# Mutating a nanobody against a bacterial DUF2442 protein

The surface this nanobody covers is a patch of strands and loops where acidic side chains sit among aromatic and aliphatic ones. It belongs to the target, a bacterial DUF2442 domain-containing protein. All structures and binding effects described here are computed, and none is measured.

Target sequence: MYKIVKVEALDGYRLRVIFDDGVAGIVDLSERLFGPVFEPLKDPAYFRQVGIDEFGAVCWPNGADLAPDALHTRLRNQTTAAA

Starting nanobody: QVQLVETGGGLVQPGGSLRLSCTASGFTVGDSNMNWVRQAPGKGLEWLSGISGSSGTTYYADSVKGRFTISRDNAKNTLYLQMNSLQPDDTAVYFCAKRKPFDPYILSPLKALDYWGQGTQVTVSS

Residues are numbered sequentially along each chain, not by an antibody scheme. Each variant is compared with its parent, the best design so far.

## Variant 1: F102W

What happens when phenylalanine in the binder's CDR3 loop becomes tryptophan?

Result: Predicted affinity increases, and F102W is carried forward. Phenylalanine lies against target G51, I52, D53, C59, W60 and P61. Tryptophan keeps all but W60 and adds a backbone-to-backbone hydrogen bond with P61. Its larger ring system may fill this site better.

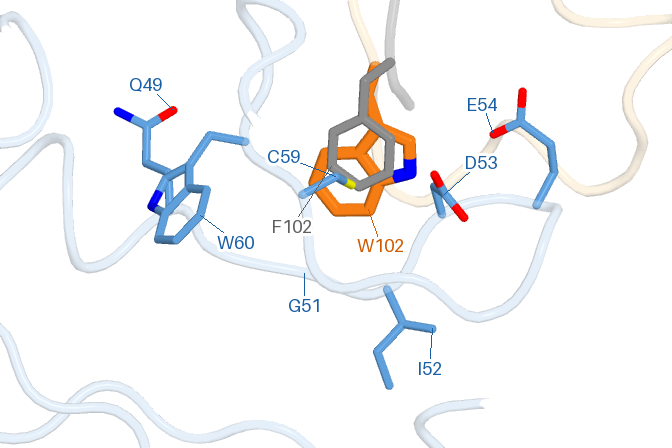
F102W near target I52, D53 and C59, with the old side chain gray, the new one orange and target residues blue. Only one of the repeated predictions is pictured each time, with dashes for its possible hydrogen bonds; the discussion ignores those that don't recur across predictions.

## Variant 2: W102V

How does a small, branched valine fare at the same position?

Result: W102V is computed to be strongly unfavorable. Tryptophan spans target residues from G51 to P61, but the valine variant cannot be placed reliably, so its contacts are unknown. Valine is plausibly too short for this patch.

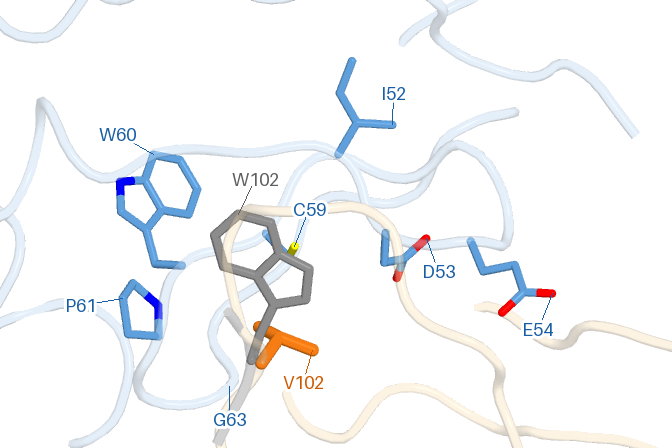
W102V with target I52, D53, C59 and P61.

## Variant 3: G53A

What does adding a methyl group to this CDR2 glycine do?

Result: Predicted affinity is essentially unchanged, and the parent stays. Glycine has no consistent target contact, whereas alanine rests on target G63. Neighboring binder S54 gains hydrogen bonds to target G63 and D65 but stops packing against A64. Extra contacts need not bring a net gain.

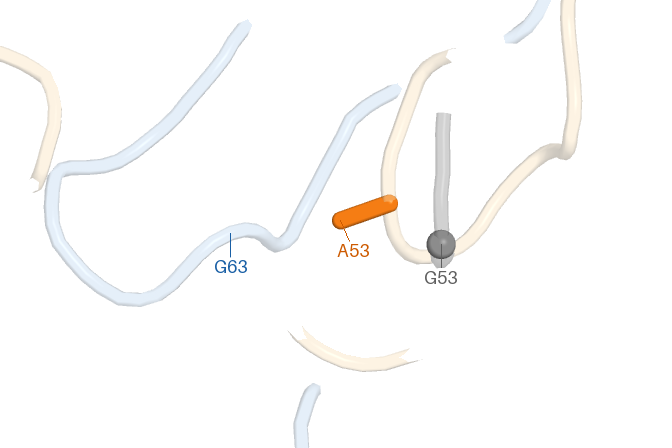
G53A beside target G63.

## Variant 4: W102Y

What is the effect of tyrosine in place of the CDR3 tryptophan?

Result: W102Y is predicted to weaken binding. Tyrosine meets target C59, W60 and P61, but gives up G51, I52, D53 and the backbone hydrogen bond to P61. The single ring appears to cover less of the site.

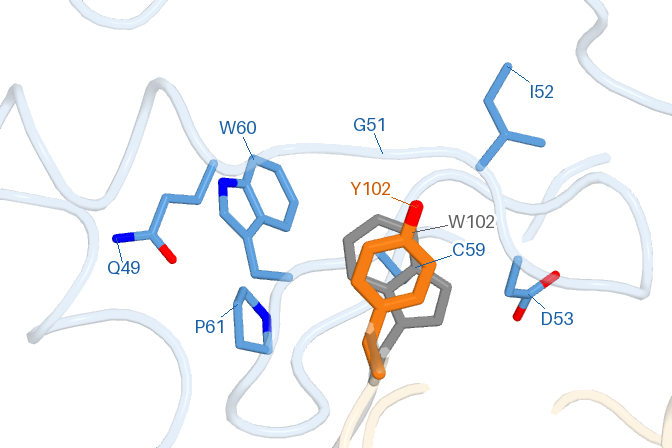
W102Y with target G51, I52, C59 and W60.

## Variant 5: A112N

How does the design respond to asparagine late in CDR3?

Result: Predicted affinity decreases sharply. Alanine only grazes target E54, and the variant yields no trustworthy bound arrangement. That slight original contact does not explain so large a loss.

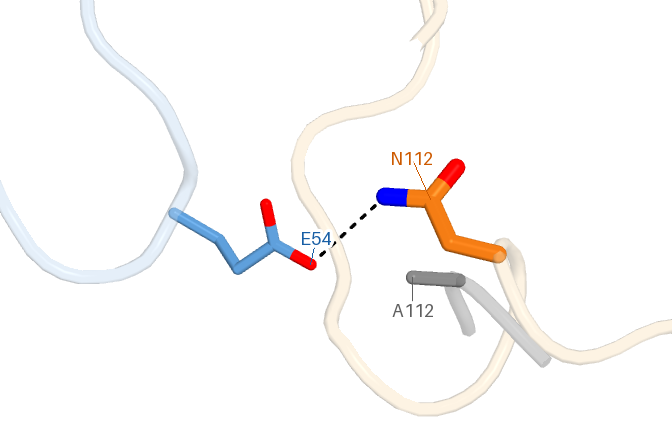
A112N beside target E54.

## Variant 6: D31T+Y105S

What follows from pairing threonine in CDR1 with serine in CDR3?

Result: The pair is computed to be favorable, and both mutations enter the parent. Binder D31 hardly reaches target V37, while T31 settles against it. Binder position 105 has no steady contact before or after. Uncharged threonine may suit a hydrophobic neighbor better than aspartate does, but neither mutation can be credited alone.

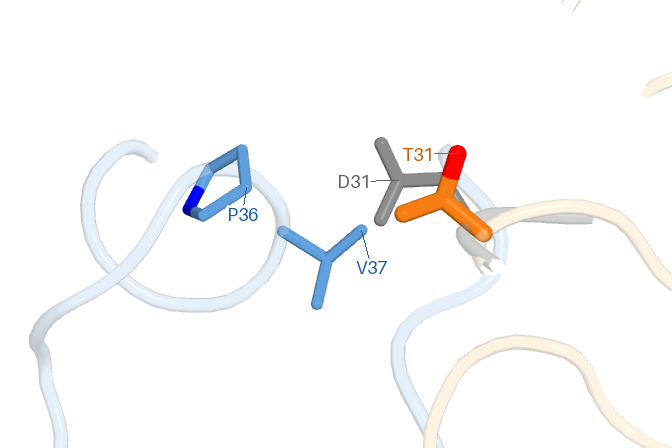
D31T with target P36 and V37.

## Variant 7: S54P

What happens when this CDR2 serine becomes proline?

Result: S54P is predicted to weaken binding greatly. Serine contacts target A64 and hydrogen-bonds to the backbone and side chain of D65. Proline instead lies against target V37, F38 and G63. Its rigid ring may crowd this spot or distort the loop.

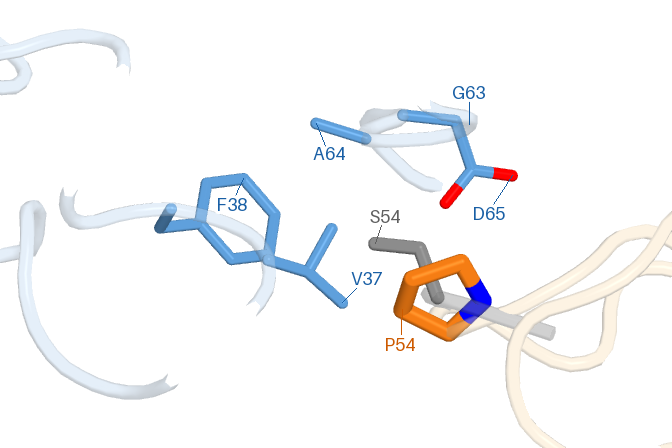
S54P among target V37, F38, G63 and D65.

## Variant 8: P109I

How does exchanging a CDR3 proline for isoleucine turn out?

Result: There is a large decrease in predicted affinity. Both side chains contact target E54 and F55, but binder I106 loses its contact with E54. Proline may hold CDR3 in a shape that positions its neighbors.

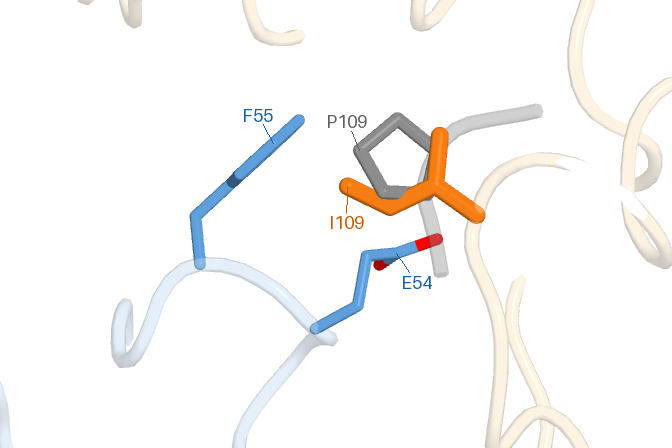
P109I beside target E54 and F55.

## Variant 9: R99N

What does replacing the CDR3 arginine with asparagine do?

Result: The change is computed to be highly unfavorable. Arginine forms a salt bridge with target E54, and no dependable complex emerges with asparagine. A shorter, neutral side chain cannot make that charge pair, which probably accounts for the loss.

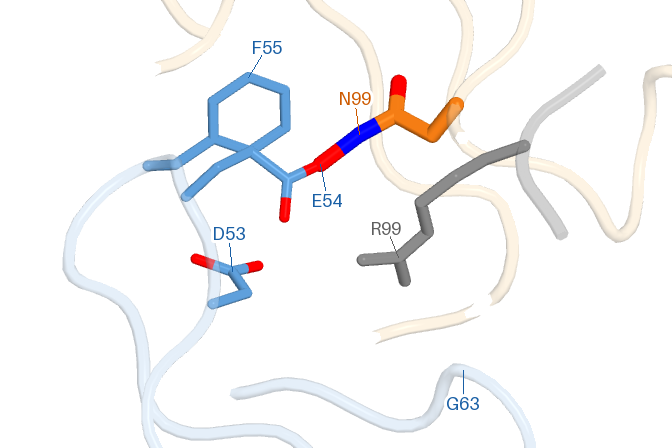
R99N with target D53, E54 and F55.

## Variant 10: Y59A

How does alanine compare with tyrosine at this CDR2 position?

Result: Predicted affinity decreases steeply. Tyrosine touches target M1 and F55, while alanine retains only F55, and binder I106 leaves target E54. New contacts from binder N33 to target E54 and F55, and from binder S52 to F55, apparently cannot make up for the ring.

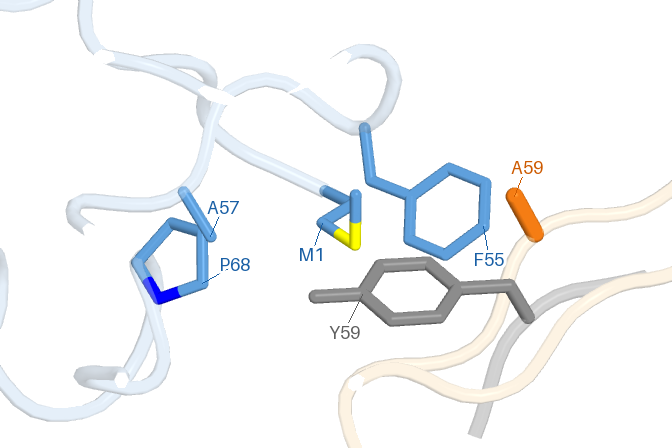
Y59A with target M1, F55 and P68.

## Variant 11: W102Y

What does this tyrosine do now that the parent carries D31T+Y105S?

Result: Here it is predicted to weaken binding substantially. Tyrosine keeps tryptophan's packing partners, but hydrogen-bonds to the backbone of target I52 rather than P61. Binder I106 also loses target E54. Reaching the same residues evidently need not mean fitting them equally well.

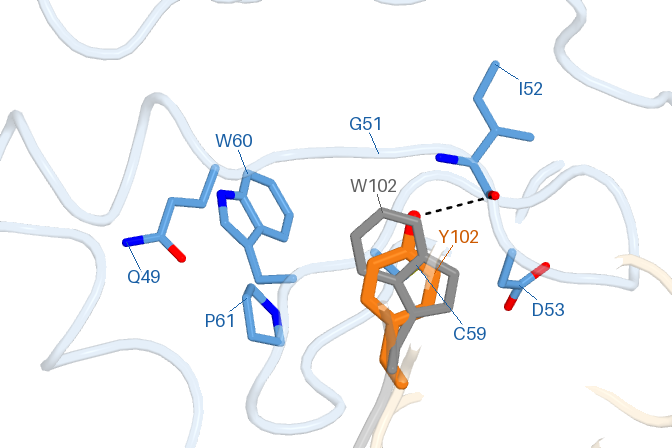
W102Y among target I52, D53, C59 and P61.

## Variant 12: S54G

What happens when the CDR2 serine at position 54 becomes glycine?

Result: S54G is predicted to strengthen binding and joins the parent. Serine's packing against target A64 and hydrogen bonds to D65 give way to glancing contacts with V37, F38, G63, A64 and D65. The contacts do not explain the gain, though a small, flexible glycine may let the loop settle with less strain.

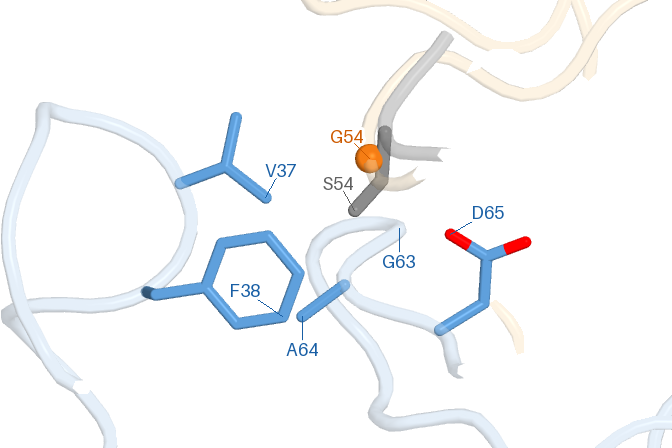
S54G with target V37, G63, A64 and D65.

## Variant 13: W102M

How does methionine perform in place of the CDR3 tryptophan?

Result: W102M is computed to be very unfavorable. Methionine preserves contacts with target D53, C59, W60 and P61, including the backbone hydrogen bond, but misses G51 and I52. Binder I106 loses target E54 as well. A flexible chain seems a poor substitute for a broad, flat ring system.

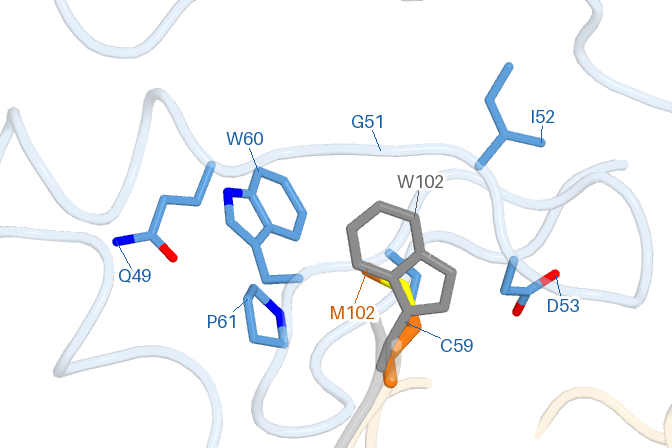
W102M near target G51, I52, C59 and P61.

## Variant 14: S52G

What is the effect of glycine at CDR2 position 52?

Result: Predicted affinity decreases markedly. Serine hydrogen-bonds to target D65, which glycine scarcely reaches. Binder G54 gains a backbone hydrogen bond to that aspartate, but this apparently cannot replace the hydroxyl.

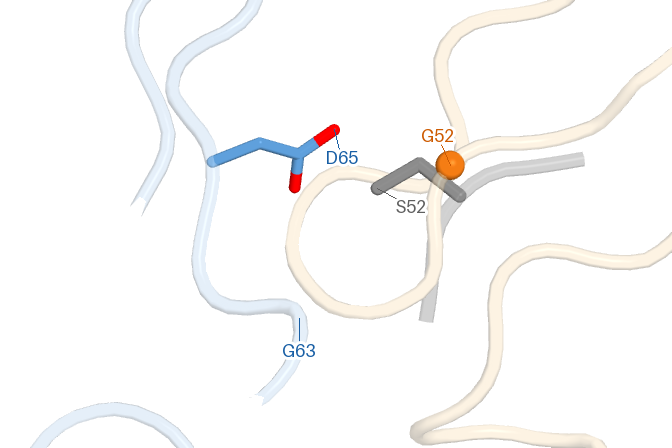
S52G beside target G63 and D65.

## Variant 15: G54T+S108G

How do threonine in CDR2 and glycine in CDR3 fare together?

Result: Together they are predicted to weaken binding considerably. Where binder G54 made only light contacts, threonine meets target V37 and F38 and hydrogen-bonds to G63 and D65. Binder position 108 skims target E54 either way. The added contacts do not explain the loss, and either mutation could be responsible.

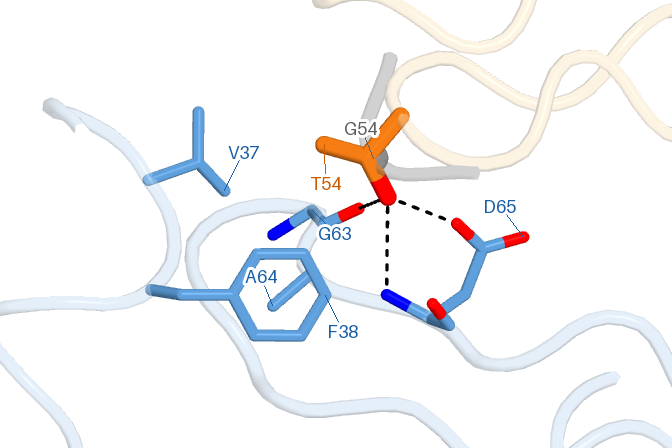
G54T among target V37, F38, G63 and D65.

## Variant 16: W102F

What happens when the original phenylalanine returns to CDR3?

Result: The reversal is computed to be strongly unfavorable. Phenylalanine keeps the same packing partners and the backbone hydrogen bond to target P61, although binder I106 loses target E54. Tryptophan's advantage therefore seems to lie in its size and shape more than in that bond.

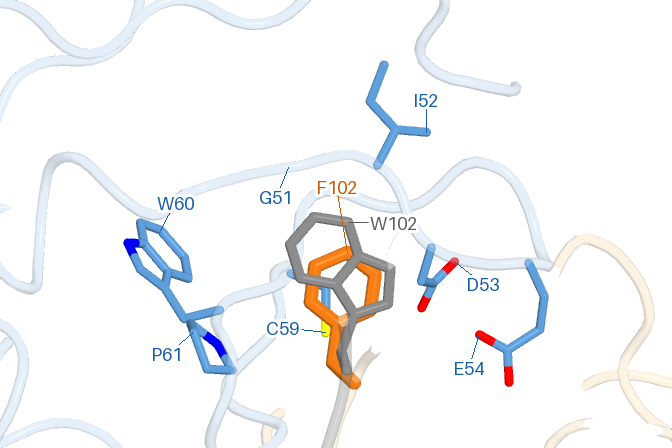
W102F with target I52, E54, C59 and P61.

## Variant 17: I106H+S108I

What comes of placing histidine and isoleucine close together in CDR3?

Result: Predicted affinity decreases greatly. Binder I106 rests against target E54, whereas histidine finds no steady partner, and binder position 108 moves its faint contact from target E54 to I52. The nanobody shifts, bringing its N33 to target D53 and E54, while its T31, S55 and W102 lose target V37, A67 and D53, respectively. The two mutations' effects cannot be separated.

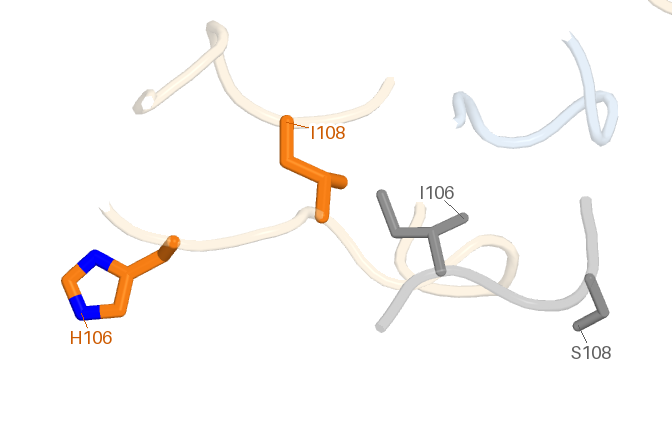
I106H+S108I, with the old binder laid onto the new pose and no target residue near enough to be drawn.

## The overall best design

Variant 12, carrying D31T+S54G+F102W+Y105S, is the best design and is computed to be far more favorable than the start.

Final sequence: QVQLVETGGGLVQPGGSLRLSCTASGFTVGTSNMNWVRQAPGKGLEWLSGISGGSGTTYYADSVKGRFTISRDNAKNTLYLQMNSLQPDDTAVYFCAKRKPWDPSILSPLKALDYWGQGTQVTVSS

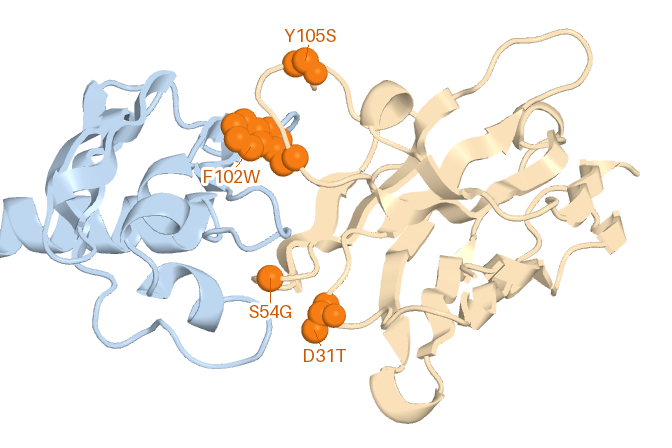
The final complex, with the target pale blue, the binder pale orange and the side chains that differ from the start as orange spheres.

## What this target wants from a binder

The predictions favor tryptophan at binder position 102, spread across target G51 to D53 and C59 to P61. Around target E54 and F55, they favor the binder's positively charged R99, aromatic Y59 and rigid P109, accompanied by packing from I106 and framework W47, neither of which is varied alone.

At target D65, the favored arrangement has hydrogen bonds from binder S52 and S55, with glycine at 54. Binder T31 adds contact with target V37, though its predicted benefit is seen only together with Y105S.

The predictions argue against smaller side chains at binder position 102, proline at 54, asparagine at 112, and removing the S52 hydroxyl, Y59 ring, R99 charge or P109 constraint. They also disfavor G54T+S108G and I106H+S108I, both of which make new contacts yet lower predicted affinity.